Q: The target is a nuclear transport factor 2 family protein from an unclassified Rheinheimera.

Target sequence: MRYWMLPALLCSAAVFAKSPSQLNSTPEQTMATLWRALSHEPGIAADVKSLQAIFHPDAVVFGATYKEGQPKLSQSKATEFLQGMTAARPKGFYECEVSRQLVQHDRFAAVYSVVESRTDKNAKAADFVGVNSIQLYKADAGWQILALYYHVSLADVPVALGQGKSGLCL

Starting binder: MSEARQVKESILADARRRYEATTNPRVREAILDLNKRIHDVYEAGIPFGGSGSPDPDDNPFYVVIARNLLARFEAAVAEILR

This is the structural model for those sequences.
């Protein structure tokens, strides 16, 4: 056996360690990792390493926003979306998932998630509220996000929290 | 100048004018809160909607958030002055 085959066998041993990580062993845990890893304290970057672990390498991110009063849909690769989070920021950002509707069928999961976002973790009112559609696929190493579609609600279009309550994070 | 920066600067300039124009302490407190919320949002570097621009304020996502914060502030002032 050639010498470089030993490193390849070590990579194969990593493949045989197929237990899902603590980040993404269930769809619910994958969602919790998503919102925690996007959150950060002042002066600290988002947890991009954990985000990279839960996004499929070919994942896409869509964002609904407005430009000059007109609806606009943005699209990026997940890798581009995550690259934008590598810098530490002077203020904190805190995602609070207040409600979730999740359906699962075998290796398929689809999630509707309502998130309150704050720049002050102690604020009673969120700075904004978003609704999110997340598509998940179960790979051997755990669940992966295939698509994230986020939409920030306008102040005059209230978001139903379902069974959730403002400020109470799942 | 991006729309996001224009909106930021417009809201903050109007907040300053209104602060100087009123003596009502509850309205002044609401103005200071709006000013803080706007600065904190732009400074947190919200991870969504980034444009790749060298201007850290050039994020169309901030426009929606800033206008929501302004609307919440206007509702609060209307309640105070009722």
């Amino acid at each position: 056996m050639r010498y470089w085959m030993l490193p390849a066998l070590l990579c194969s041993a990593a493949v045989f360690a197929k237990s899902p990580s603590q980040l993404n062993s269930t769809p619910e845990q994958t969602m919790a990792t998503l919102w925690r890893a996007l959150s950060h304290e002042p002066g600290i970057a988002a947890d991009v390493k954990s985000l990279q672990a839960i996004f499929h390498p070919d994942a896409v991110v869509f964002g609904a926003t407005y430009k000059e009063g007109q609806p606009k849909l943005s699209q990026s690769k997940a890798t581009e979306f995550l690259q934008g989070m590598t810098a530490a920021r002077p203020k904190g950002f805190y995602e609070c998932e207040v409600s979730r509707q999740l359906v699962q069928h075998d290796r398929f999961a689809a999630v509707y998630s309502v998130v309150e976002s704050r720049t002050d973790k102690n604020a009673k009112a969120a700075d904004f509220v978003g609704v999110n559609s997340i598509q998940l696929y179960k790979a051997d190493a755990g669940w992966q996000i295939l698509a994230l579609y986020y939409h920030v609600s306008l102040a005059d279009v209230p978001v139903a929290l379902g069974q959730g309550k403002s400020g109470l994070c799942l | 100048m991006s729309e996001a920066r224009q909106v930021k600067e417009s809201i903050l300039a109007d907040a300053r004018r209104r602060y100087e124009a009123t003596t009502n302490p509850r309205v002044r407190e609401a103005i200071l809160d709006l000013n803080k919320r706007i600065h904190d949002v732009y400074e947190a570097g919200i991870p969504f909607g980034g444009s790749g621009s060298p201007d850290p304020d050039d994020n169309p996502f901030y426009v929606v958030i800033a206008r929501n914060l302004l609307a919440r502030f206007e509702a609060a002032v209307a309640e105070i002055l009722r």

A: Every structure and outcome here is a prediction, with no measured affinity behind it.

Q: What does p.Ser51Gly/p.Val64Pro do to the binder? Loop residue Ser51 has no stable contact, and Val64 in helix 3 rests against target Tyr66 and Val152.

A: The pair ranks higher and becomes the parent sequence. Gly51 grazes target Glu80, Pro64 brushes target Thr65, Tyr66 and Leu154, and binder Phe61 trades target Phe128 for Gly63 and Thr65. Altered backbone flexibility may help, but neither replacement is tested alone.

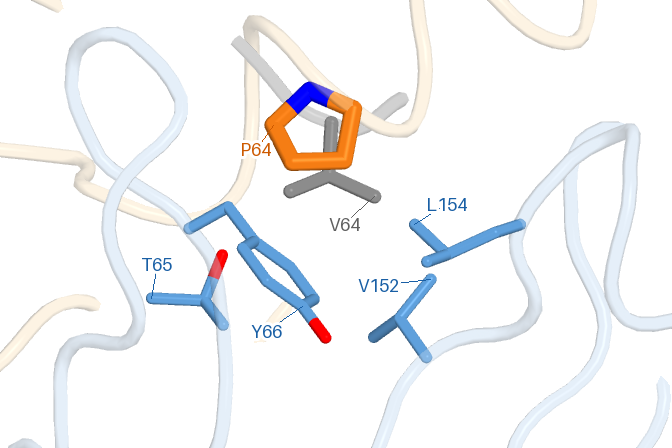
p.Val64Pro near target Thr65, Tyr66, Val152 and Leu154, with the old side chain gray, the new one orange and target residues blue. Throughout, dashed lines are the polar contacts of just the one model drawn; the text goes by what most predictions agree on, which may be fewer bonds.

Q: And p.Asp40Tyr/p.Ala44Val? Asp40 in helix 2 forms a salt bridge with target Lys91, and loop residue Ala44 hydrogen-bonds to target Arg89 through the backbone.

A: The calculation strongly disfavors them, so the parent stays. No reliable binding arrangement emerges. Both side chains grow, so crowding is one possible cause.

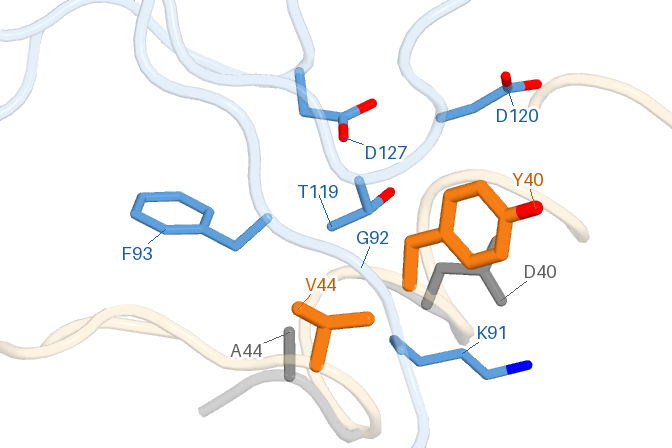
p.Asp40Tyr/p.Ala44Val laid onto the earlier pose, near target Lys91, Phe93, Thr119 and Asp127.

Q: Next is p.Lys36Ser/p.Arg37Gly/p.Leu69Glu. In helix 2, Lys36 grazes target Asp120 and Arg37 pairs with target Asp127, which Leu69 in helix 3 also contacts.

A: This ranks lower and is dropped. The binder shifts: Ser36 has no steady partner, Gly37 skims target Lys91, and Glu69 replaces binder Asp40 as that lysine's salt-bridge partner. Removing positive charges and adding a negative one probably suits this acidic patch poorly.

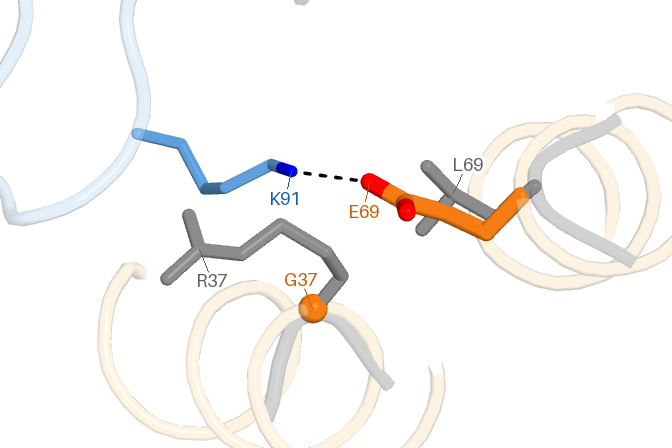
p.Arg37Gly/p.Leu69Glu near target Lys91, with the old binder laid onto the new pose.

Q: What about p.Ile46Pro, where the loop isoleucine leans on target Phe93?

A: It ranks far lower and is discarded. Pro46 only brushes target Arg89, and binder Phe61 loses target Gly63 and Thr65. Proline restricts the backbone and may distort the loop.

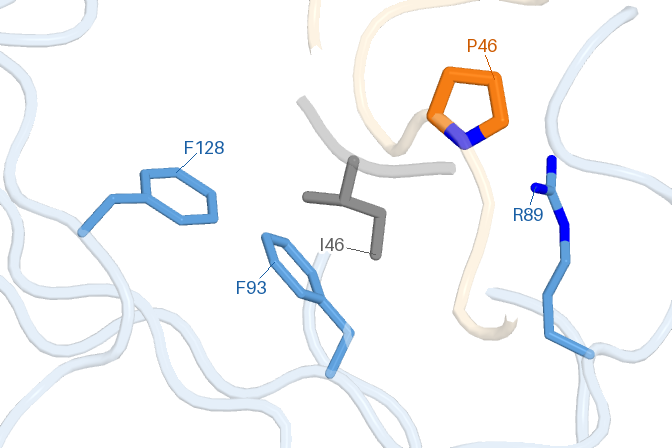
p.Ile46Pro with target Arg89, Phe93 and Phe128.

Q: How does p.Asp40Asn fare, given the aspartate's salt bridge to target Lys91?

A: It is favored and joins the parent sequence. Asn40 lies against target Lys91 and Thr119. Binder Lys36 gains a salt bridge to target Asp120, and binder Arg37 a hydrogen bond to the backbone of target Ala126. Shedding negative charge near target Asp120 and Asp127 plausibly outweighs the lost ion pair.

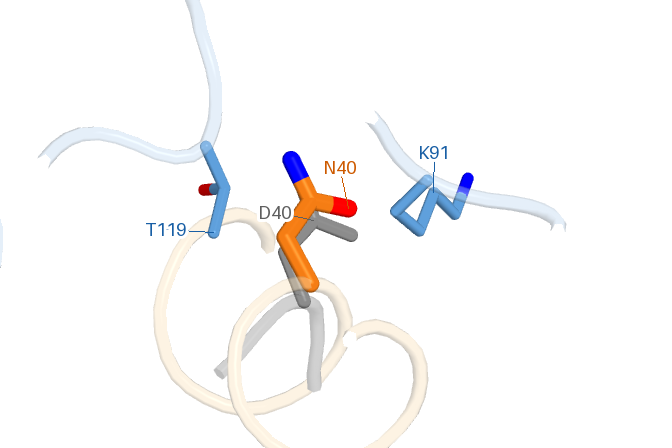
p.Asp40Asn beside target Lys91 and Thr119.

Q: And p.Gly50Asp/p.Gly51Leu? Both loop glycines skim target Ser76, and Gly51 also skims target Glu80.

A: The ranking is about level, and the parent is kept. Asp50 hydrogen-bonds to target Ser74, Leu51 keeps the same faint contacts, and binder Phe61 loses target Val152. Gain and loss may cancel.

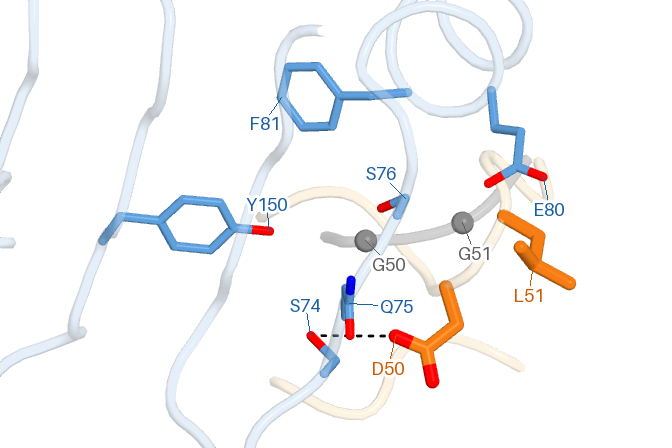
p.Gly50Asp/p.Gly51Leu near target Ser74, Ser76 and Glu80.

Q: In p.Glu43Arg/p.Leu69Met, Glu43 of helix 2 starts against target Lys91, with a backbone hydrogen bond to target Arg89. Leu69 starts against target Asp127. What follows?

A: A much lower rank, so neither is kept. Arg43 meets target Pro90 and Lys91, Met69 only grazes target Asp127, and binder Phe61 loses target Ala64 and Val152. A positive charge near the target's lysine and arginine may be unwelcome, though methionine could share the blame.

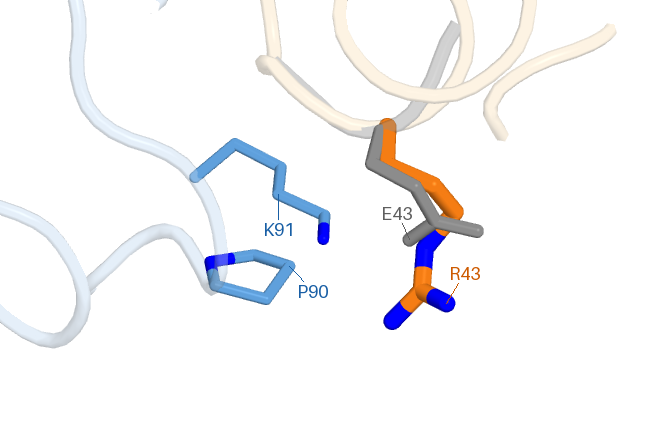
p.Glu43Arg beside target Pro90 and Lys91.

Q: What of p.Val63Pro, at a helix 3 position with no lasting target contact?

A: The calculation is essentially indifferent, and the parent stands. Pro63 also lacks a stable partner. Helices often accept proline near their start, which may explain the tolerance.

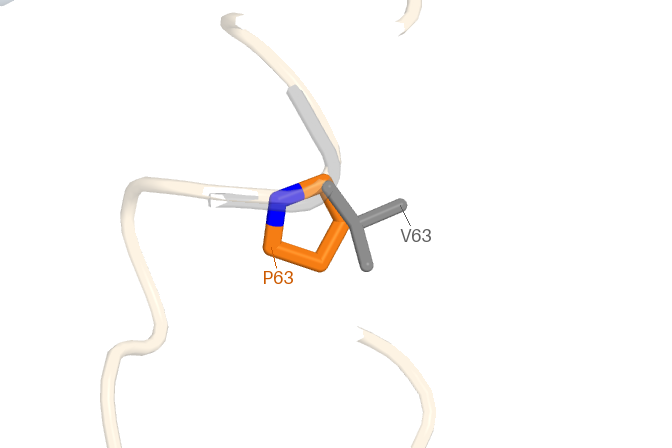
p.Val63Pro, with no target residue close enough to be drawn.

Q: Now p.Ile46Val/p.Phe61Asp. Ile46 has no steady contact in this parent, while Phe61 in helix 3 covers target Gly63, Ala64, Thr65, Tyr150 and Val152.

A: The pair is heavily disfavored and set aside. Val46 reaches target Phe93 and Phe128, but Asp61 retains only target Tyr150, adding a hydrogen bond to it. Binder Lys36 loses its salt bridge and Arg37 its bonds to the target backbone. Swapping an aromatic ring for a charge on this largely nonpolar surface is a likely cost.

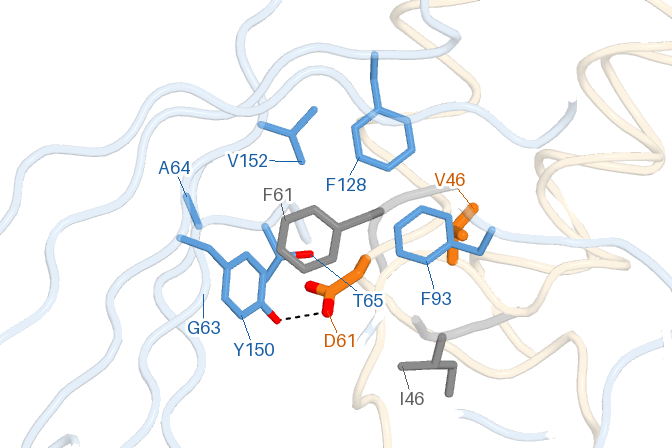
p.Ile46Val/p.Phe61Asp with target Gly63, Ala64, Thr65, Phe93, Phe128, Tyr150 and Val152.

Q: And p.Pro60Met/p.Asn68Met? Loop residue Pro60 has a backbone hydrogen bond to target Thr65, and Asn68 in helix 3 bonds to the backbone of target Ala155.

A: That round ranks lower and is not carried forward. Met60 touches target Thr65 and Lys72, and Met68 target Phe128 and Ala155, but both hydrogen bonds vanish. The added packing apparently fails to compensate.

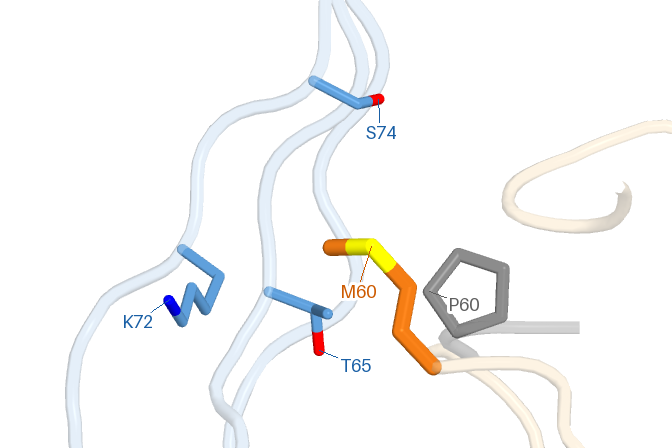
p.Pro60Met near target Thr65, Lys72 and Ser74.

Q: What happens with p.Glu3Lys/p.Asn40Glu/p.Phe61Val? Glu3 in helix 1 sits near the like-charged target Glu68, Asn40 meets target Lys91 and Thr119, and Phe61 spans the patch around target Tyr150.

A: They rank far lower, leaving the parent unchanged. The prediction settles on no dependable pose. Restoring negative charge at 40 and shrinking 61 are both plausible causes, but cannot be separated.

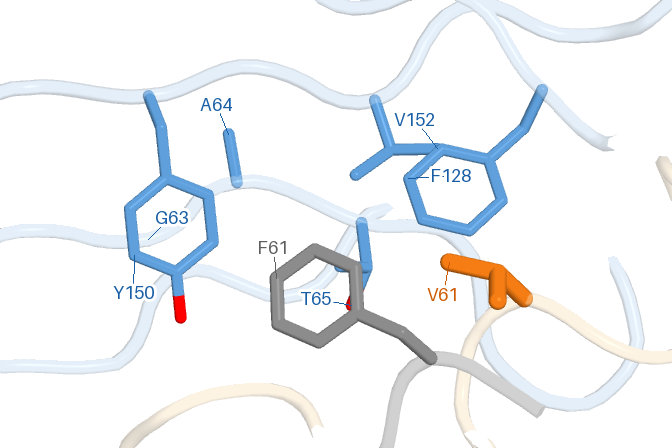
p.Phe61Val with target Gly63, Thr65, Tyr150 and Val152.

Q: How about p.Ile46Pro in this parent, where the isoleucine lacks a steady target partner?

A: Again it is strongly disfavored and dropped. Pro46 contacts target Phe128, while binder Arg37 loses its bond to target Ala126 and binder Pro54 its bond to target Arg89. This suggests that isoleucine matters for the loop's shape more than for direct contact.

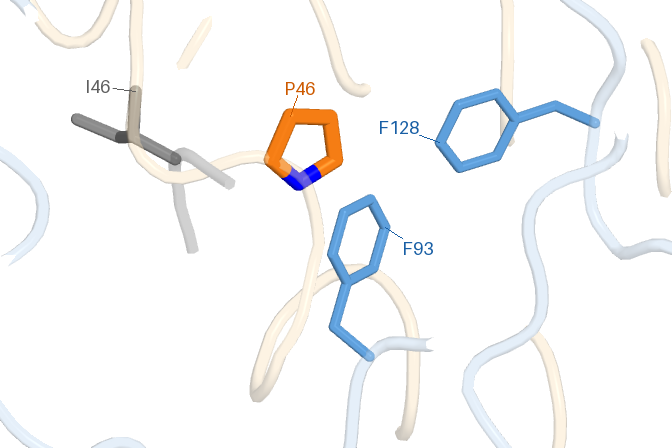
p.Ile46Pro near target Phe93 and Phe128.

Q: Consider p.Gly45Ile/p.Pro54Thr/p.Pro64Val. In the loop, Gly45 grazes target Arg89 and Pro54 bonds to it through the backbone. Pro64 brushes target Thr65, Tyr66 and Leu154.

A: The calculation favors this set, which becomes the parent sequence. Ile45 rests against target Arg89, Thr54 keeps the bond and adds target Gly84, and Val64 settles against target Tyr66 and Leu154. Binder Phe48 gains target Leu38, Phe81 and Leu148. Fuller nonpolar packing probably helps, though no single replacement can be credited.

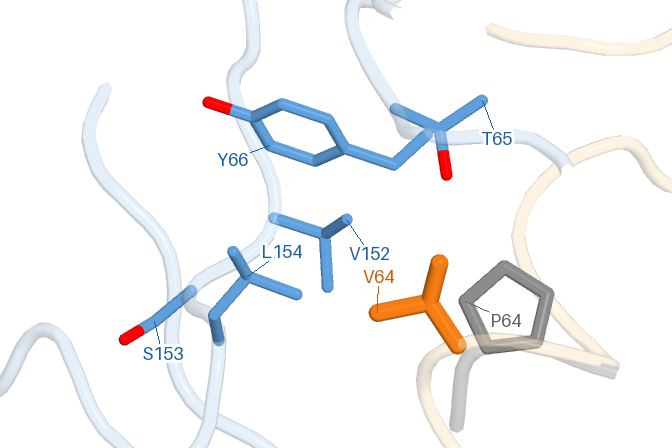
p.Pro64Val with target Tyr66, Val152 and Leu154.

Q: And p.Arg37Leu/p.Glu43Asp? Arg37 pairs with target Asp127 and bonds to the backbone of target Ala125 and Ala126. Glu43 contacts target Arg89 and Lys91.

A: The rank falls sharply, so the parent holds. Asp43 preserves those contacts, but Leu37 merely skims target Asp127, and binder Phe48 loses target Leu38 and Phe81. Losing arginine's polar network is the likelier cause.

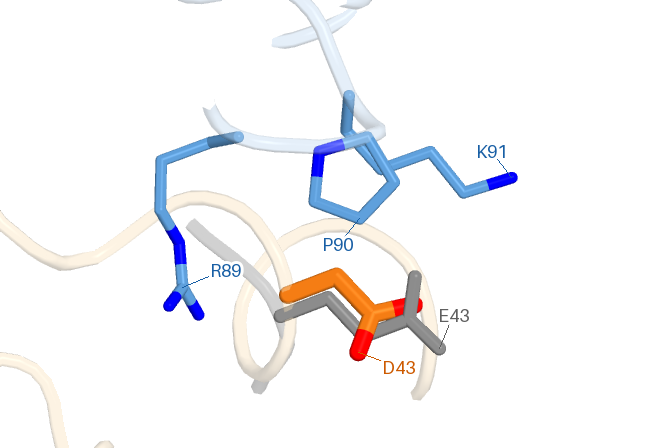
p.Glu43Asp beside target Arg89, Pro90 and Lys91.

Q: What about p.Arg37His/p.Ile46Trp? Arg37 holds that same network, and Ile46 has no stable target contact.

A: These too rank far lower and are discarded. His37 touches target Asp127 without the salt bridge or backbone bonds. Trp46 reaches target Met85, while binder Phe48 loses target Leu38 and Leu148. Histidine is probably too short and weakly charged, and tryptophan may disturb the loop.

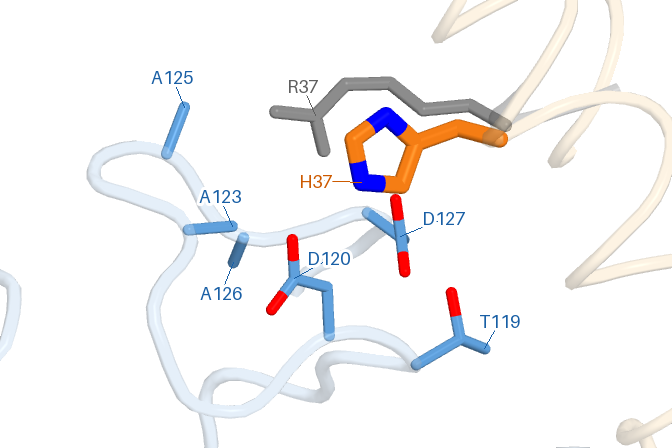
p.Arg37His with target Ala125, Ala126 and Asp127.

Q: Which design ranks highest overall?

A: The one carrying p.Asp40Asn/p.Gly45Ile/p.Ser51Gly/p.Pro54Thr, with position 64 back at valine. It ranks far above the start, and its interface is confidently predicted.

Final binder: MSEARQVKESILADARRRYEATTNPRVREAILDLNKRIHNVYEAIIPFGGGGSTDPDDNPFYVVIARNLLARFEAAVAEILR

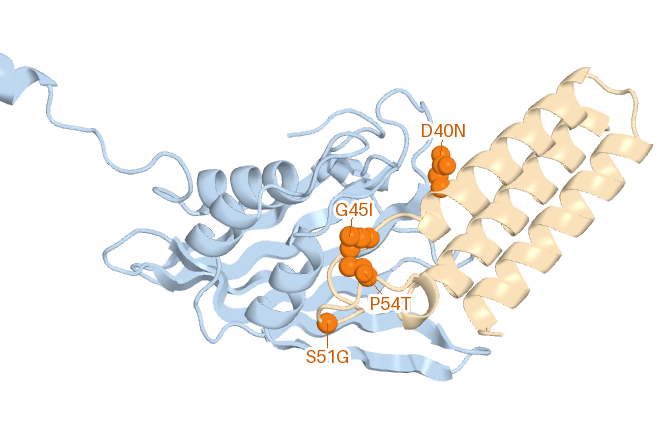
The final complex, with the target pale blue, the binder pale orange and side chains differing from the start as orange spheres.

Q: What does this target want from a binder?

A: The predictions favor aromatic anchors: binder Phe48 among target Trp35, Leu38, Val61, Phe81, Leu148 and Tyr150, and binder Phe61 across target Gly63 to Thr65, Tyr150 and Val152. The binder's nonpolar Ile45, Val64, Ile65 and Leu69 add packing.

Facing target Asp120 and Asp127, they favor positive Lys36 and Arg37, with neutral Asn40 nearby. Binder Arg37, Asn68 and Arg72 supply hydrogen bonds to the target backbone, and Glu43 lies beside target Lys91. Binder positions 50, 51 and 63 appear more tolerant.

Avoid proline at binder position 46. On the weaker evidence of combined replacements, the predictions also favor keeping Ile46, Arg37, Phe61 and Asn68, and avoiding bulk or negative charge at 40 and positive charge at 43.